User: The target is a GNAT family N-acetyltransferase from Yersiniaceae, possibly just one domain of it, and the binder is a 71-residue minibinder.

Target: MSEPCFIETRPDDPRVATLMAALSRECRARYGLASGDRNPVPLSRFQVPEGGFILQLLDGEPVAMGAYTRYDQDTAELDYVWTRADQRRQGLALRMVAELERRAREEGYKQAIITTGCRQPEAISLCLSLGYTPLFDVHADPARYAEPPYDGHLSFVKWLVALTAVRRRVLKAS

Starting design: MRRKKYDEEEFQAFAEELYERVQKYREAQAKRGNASFADNSPYELTPEELYRIARKPMERNAERGFRSSFF

The two are predicted to dock like this:
Amino acid sequence: MSEPCFIETRPDDPRVATLMAALSRECRARYGLASGDRNPVPLSRFQVPEGGFILQLLDGEPVAMGAYTRYDQDTAELDYVWTRADQRRQGLALRMVAELERRAREEGYKQAIITTGCRQPEAISLCLSLGYTPLFDVHADPARYAEPPYDGHLSFVKWLVALTAVRRRVLKAS
Amino acid sequence: MRRKKYDEEEFQAFAEELYERVQKYREAQAKRGNASFADNSPYELTPEELYRIARKPMERNAERGFRSSFF
Repeated sequence: MSEPCFIETRPDDPRVATLMAALSRECRARYGLASGDRNPVPLSRFQVPEGGFILQLLDGEPVAMGAYTRYDQDTAELDYVWTRADQRRQGLALRMVAELERRAREEGYKQAIITTGCRQPEAISLCLSLGYTPLFDVHADPARYAEPPYDGHLSFVKWLVALTAVRRRVLKAS
Repeated sequence: MRRKKYDEEEFQAFAEELYERVQKYREAQAKRGNASFADNSPYELTPEELYRIARKPMERNAERGFRSSFF
């Protein structure tokens, strides 16, 4: 069985631009490109030395992407995880996030953070299935997610390293 | 044009509630046998670390454009 292969690239790769255009079209379809203030992390930060940009190629064709960069001293921000629609339901996003986590851990990051739109149930389910901890109440009325402080965005955090020496809260002191 | 998110007191109250929910969530996942949350799982956040990690996305969300990740 043929498997997509991971390649490292730069944000200015023409293949990245192709997938970013597809991502933008899907965002427009889902969110309607409502105007509002924007302050994106510059795409140029998703490369060495702070991060990386990864493609998945199937028979030489780019079918998925994902990236990470520095969020803070110990935290990587994962972003731009996208699988071309005709290639979904095959575990590509799950493998991409795992690869980004591995690369971020090798760079010394201790946590990963992901932020996704509140109207993206598949992305939310993926983060939960990958062992991310939601930074929101998963049982709250979904209408709340459109309001401050979320403004339509839900964040998730995951540890990238095992801390075998860390004492658990209930062990000795409580 | 930007919306203001929270003043500091409102964010502090939000963060304290969030910390309790995060702890409950992680405990519930461990009880369900989710290996990502077992006792040998990664270091748990302190309240101060969670506050720091959660604050930046909340400040950025008011200024952020819409994003999408699909899989």

How does the binder sit?

Model: All structures and binding effects here are predictions from modelled interfaces, not measurements. The binder's first helix lies along target loops, with V22 and Y25 on T133, L18 on L135, and F14 on P149 and Y150. Its third helix passes the target's Y71, while R52 and R60 form salt bridges with the target's D72 and E77. The binder's P42 and L45 rest on the target's W159, and its tail reaches Y31, Q120 and A123.

User: Does the binder edit V22->A reduce predicted affinity?

Model: Yes, sharply. V22, in the first helix, packs against the target's T133, and with alanine the model finds no convincing placement for the binder. A lone methyl group is probably too small to fill that space. The starting sequence remains the working design.

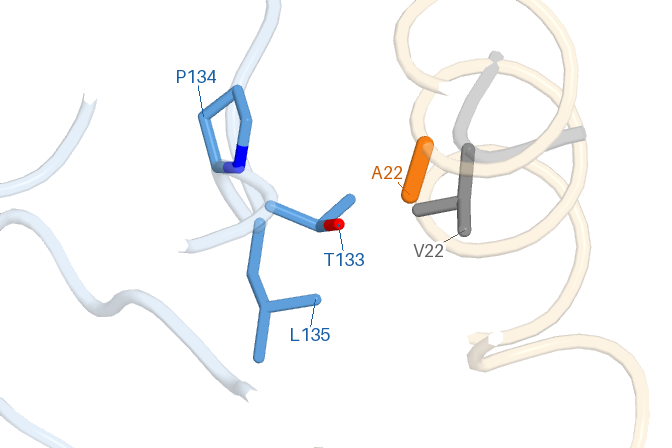
V22->A beside the target's T133, P134 and L135, with the old side chain gray, the new one orange and target residues blue. Only one of the repeated predictions is pictured each time, with dashes for its possible hydrogen bonds; a bond that most other predictions lack is treated as absent in the text.

User: What happens to modelled binding if we go with I53->E?

Model: It gets weaker, so we keep isoleucine. This third-helix residue makes a backbone hydrogen bond to the target's Y71, and the glutamate candidate has no reliable pose. Glutamate could offer the same backbone, so the likelier trouble is a charge near the target's hydrophobic I113 and L135.

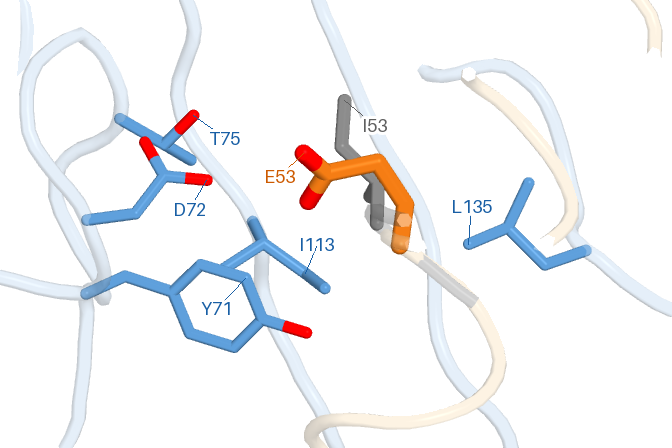
I53->E laid onto the earlier pose, with the target's Y71, D72, T75, I113 and L135.

User: In the model, does S68->L tighten or loosen the complex?

Model: Neither; it is about unchanged. In the binder's tail, serine only grazes the target's L23, C27 and Q120, whereas leucine packs against E26, C27, R30, Y31 and Q120. The binder's F70 and F71 gain contacts too. Why this brings no benefit is unclear, and S68 stays.

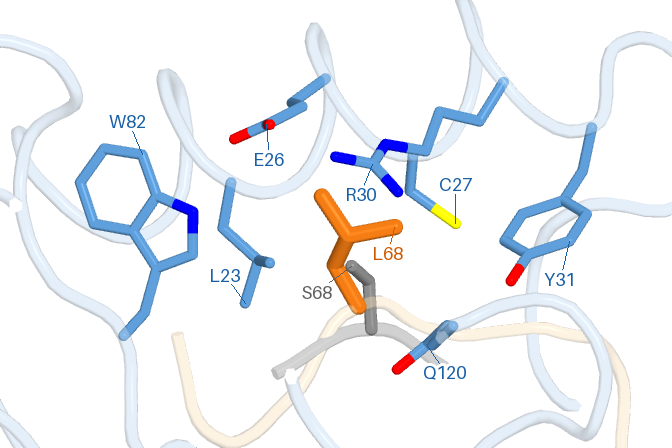
S68->L among the target's L23, E26, C27, R30, Y31 and Q120.

User: After R2->K, R52->M and F66->V together, how well does this binder bind?

Model: Probably far less well, and the candidate is dropped. It has no dependable pose. The binder's R2 has no lasting contact to lose, but methionine cannot reproduce R52's salt bridge with the target's D72, and valine lacks the ring F66 sets against the target's Y31. With the edits combined, none can be singled out.

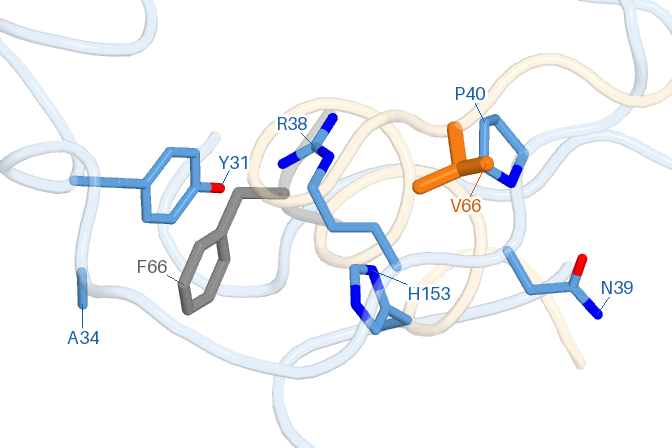
F66->V laid onto the earlier pose, near the target's Y31, A34, R38 and H153.

User: Is the Y25->L candidate expected to hold onto the target as well as the working design?

Model: No, it is predicted to hold on much less well, so tyrosine stays. Y25 lies on the target's T133 and P134, one helical turn from V22, and with leucine no trustworthy pose emerges. Aromatic rings stack well against proline, and a shorter, branched side chain may not replace that flat face.

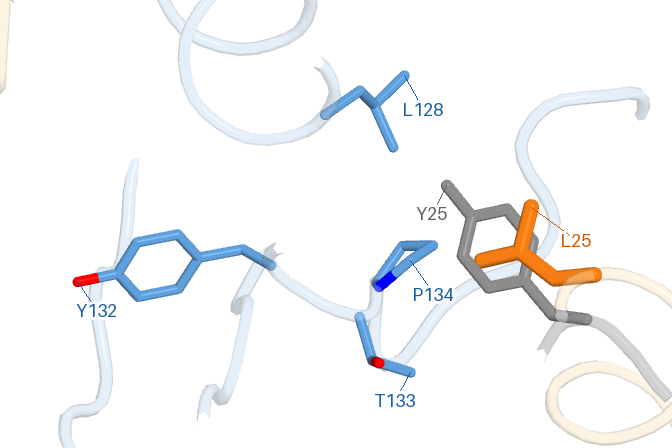
Y25->L with the target's L128, Y132, T133 and P134.

User: Does E49->F sacrifice predicted binding strength?

Model: No, predicted strength improves. The glutamate, in the third helix, has no consistent contact, while phenylalanine packs against Q111 and W159 on the target's strands. The binder's R26 also settles against W159. A large nonpolar ring seems to cover surface that the acid leaves unused. E49->F enters the working design.

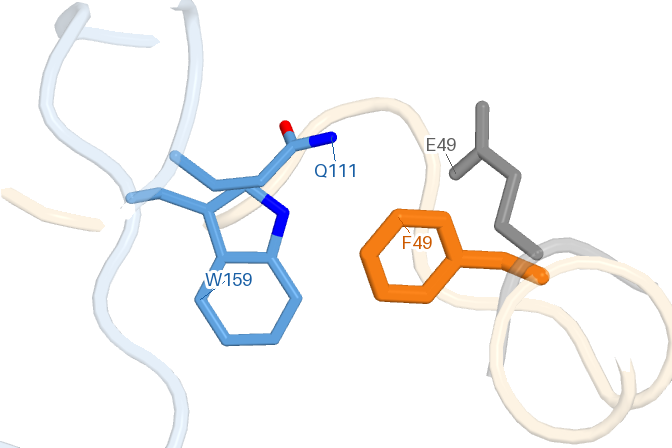
E49->F beside the target's Q111 and W159.

User: Do P57->E, R67->F and S69->R together reduce computed affinity?

Model: No, they raise it, and all are carried forward. E57 keeps proline's packing on the target's Y71 and adds a hydrogen bond to it. In the tail, F67 gives up arginine's salt bridge with the target's D37 and packs on C27 and S35.

Where S69 only brushes the target, R69 forms salt bridges with D37 and D79, packs on L23 and Y80, and pairs its backbone with V81. A long, positive side chain plausibly suits that acidic spot. Elsewhere, the binder's E17 gains a hydrogen bond to the target's Y150, while R26 loses its packing. The credit belongs to the set as a whole.

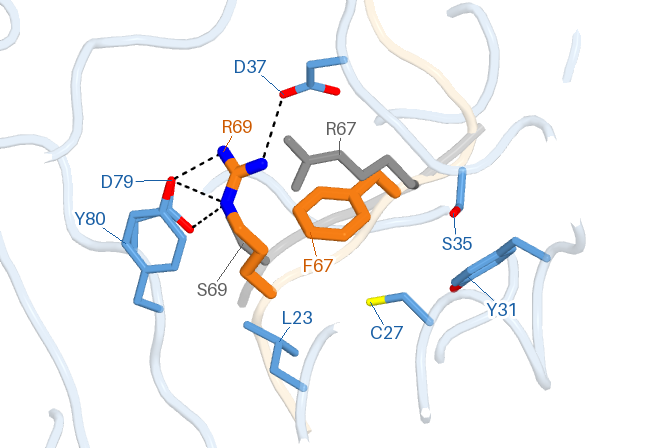
R67->F and S69->R with the target's L23, C27, S35, D37, D79 and Y80.

User: What happens to predicted binding with F66->K?

Model: Nothing really; it is roughly unchanged, and F66 stays. The ring packs on the target's Y31, whereas lysine lies against A34. The binder's R26 and E57 gain packing, and its R21 loses a salt bridge with the target's D137. These shifts may offset each other, and a ring appears optional here.

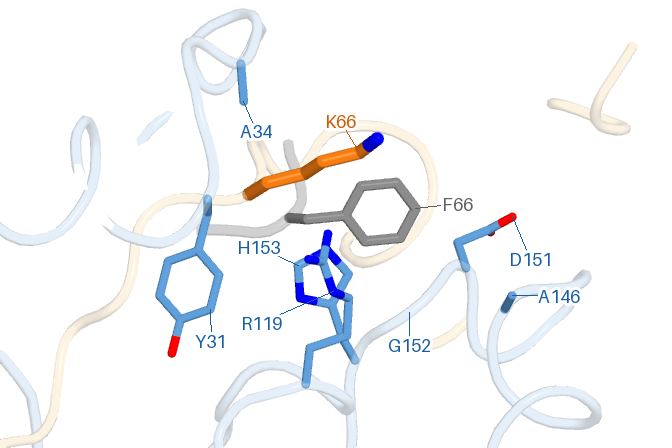
F66->K near the target's Y31, A34, A146, D151 and H153.

User: Does F67->Y tighten or loosen the modelled complex?

Model: Neither, to any clear degree. Phenylalanine packs on the target's C27 and S35, while tyrosine rests on D37 and hydrogen-bonds to it. This looks like an even trade, perhaps because the acid already pairs with the binder's R69. The working design keeps F67.

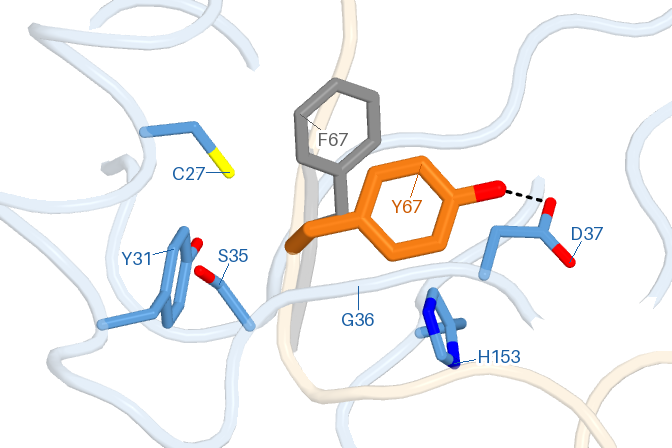
F67->Y with the target's C27, S35, G36 and D37.

User: After S41->N, how well does this binder bind?

Model: Probably better than before, so the working design takes N41. Serine, in the loop after the second helix, hardly reaches the target's L163. Asparagine hydrogen-bonds to the backbone of the target's G131, and its longer polar side chain may anchor the whole loop: the binder's N40 now packs on K158, P42 packs on V161, and Y43's backbone bonds to W159. Some contacts go, including the binder's F67 against C27.

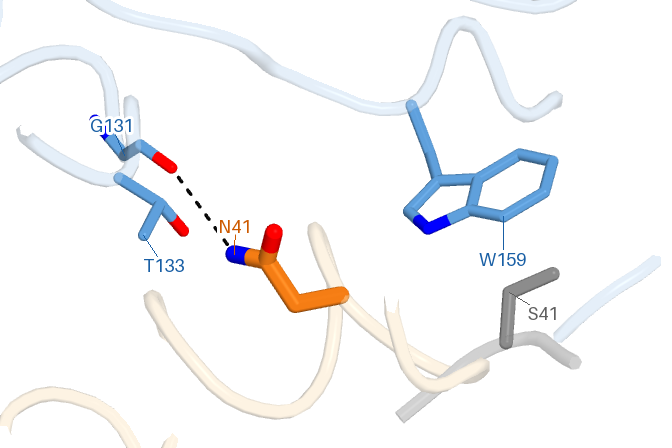
S41->N, with the old binder laid onto the new pose, near the target's G131, T133 and W159.

User: With F14->L, N40->I and Y43->V, does the candidate still hold on as well in the model?

Model: No, it holds on far less well and is set aside. None of the new side chains keeps a stable contact. F14's packing on the target's P149 and Y150 disappears, as do N40's on K158 and Y43's contacts with W159 and R169. The binder's N41 also loses its bond to G131. Both the first helix and the loop seem to lose their hold, but the edits cannot be judged separately.

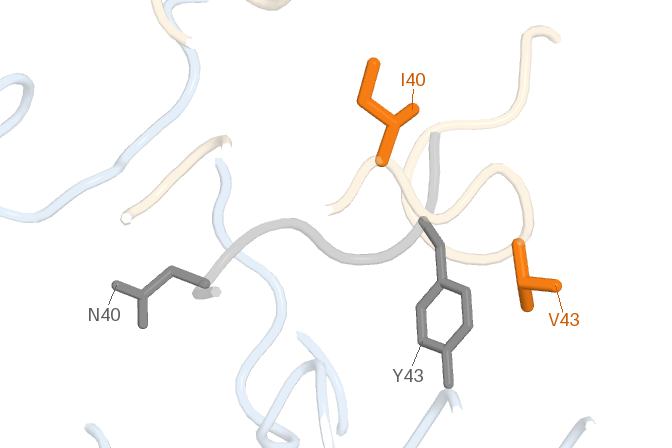
N40->I and Y43->V, with the old binder laid onto the new pose and no target residue close enough to draw.

User: Does Y43->R alone sacrifice computed binding strength?

Model: No, it is roughly preserved. Arginine keeps the packing and backbone hydrogen bond with the target's W159, and loses tyrosine's hydrogen bond to R169. That bond seems dispensable, and a long side chain can apparently stand in for the ring. With nothing gained, Y43 stays.

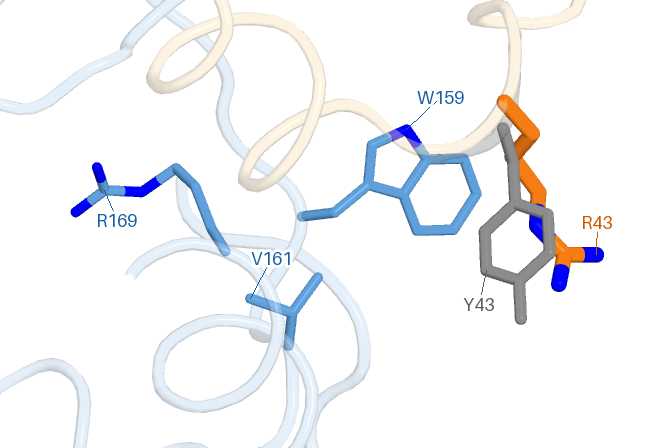
Y43->R with the target's W159, V161 and R169.

User: Do A28->E, Y43->R and F66->P together reduce predicted affinity?

Model: No, they leave it about as is, although the pose shifts. In the first helix, E28 reaches the target's H139 with a hydrogen bond that alanine lacks, and R43 again holds W159. By now F66 packs on the target's Y31, A146, D151 and G152 and pairs its backbone with G36. Proline, which has no backbone NH to donate, merely skims D151 and H153. Gains and losses may cancel, and the working design is unchanged.

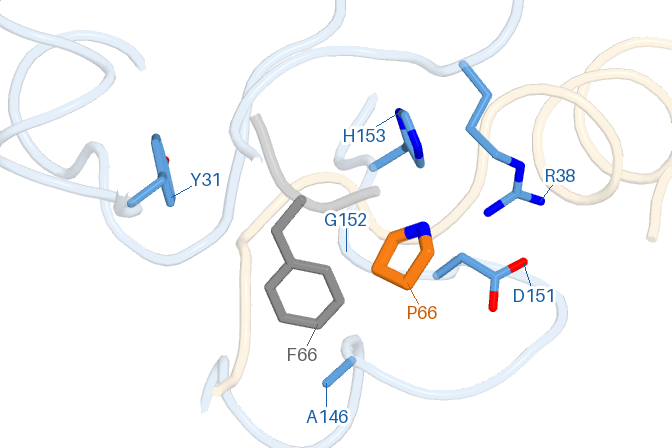
F66->P near the target's Y31, A146, D151, G152 and H153.

User: What happens to modelled binding if we go with F37->E?

Model: It weakens, so F37 is retained. This second-helix ring only lightly touches the target's G131, Y132 and T133, and glutamate just grazes L163. However, the binder's N40 loses K158, N41 loses G131, and Y25 loses V138, despite some new packing elsewhere. The ring may help position its neighbours.

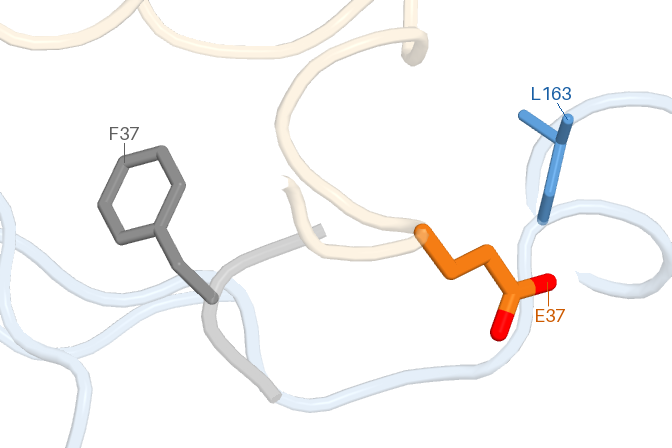
F37->E, with the old binder laid onto the new pose, near the target's L163.

User: In the model, does K5->S tighten or loosen the complex?

Model: Neither; it stays about the same. K5, near the binder's N-terminus, pairs with the target's D151 in the starting design but has no persistent contact in the working design, and serine has none either. There seems to be little at stake here, and lysine stays.

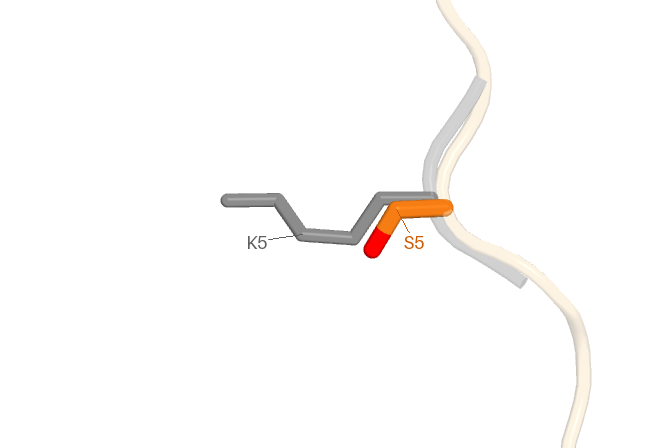
K5->S, with no target residue close enough to draw.

User: Which design comes out best overall?

Model: The one carrying S41->N, E49->F, P57->E, R67->F and S69->R, which is predicted to bind far better than the start, with a confidently modelled interface.

Final design: MRRKKYDEEEFQAFAEELYERVQKYREAQAKRGNASFADNNPYELTPEFLYRIARKEMERNAERGFFSRFF

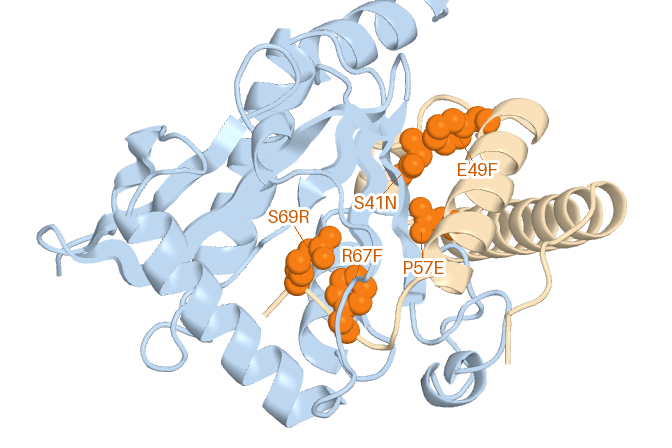
The whole final complex, with the target pale blue, the binder pale orange and side chains that differ from the start as orange spheres.

User: What does this target want from a binder?

Model: The predictions favor close packing on the target's T133 and P134, with valine at binder position 22 and an aromatic ring at 25. On the target's strands, they favor a large nonpolar side chain at 49, which ends up against T75, Q111 and V157, and a hydrophobic one at 53, against I113 and L135. In the binder's middle loop, they favor an amide at 41 that reaches the G131 backbone, with phenylalanine nearby at 37.

E57 on the target's Y71, F67 beside D37, and R69 between D37 and D79 are favored as a group. The binder's F14 on P149 and Y150, and its R52 paired with D72, are worth keeping, though each is only changed in combination. Binder positions 5, 43, 66, 67 and 68 tolerate some substitution, but extra contacts there need not improve predicted binding. The predictions argue against shrinking 22 or 25, and against placing an acid at 37 or 53.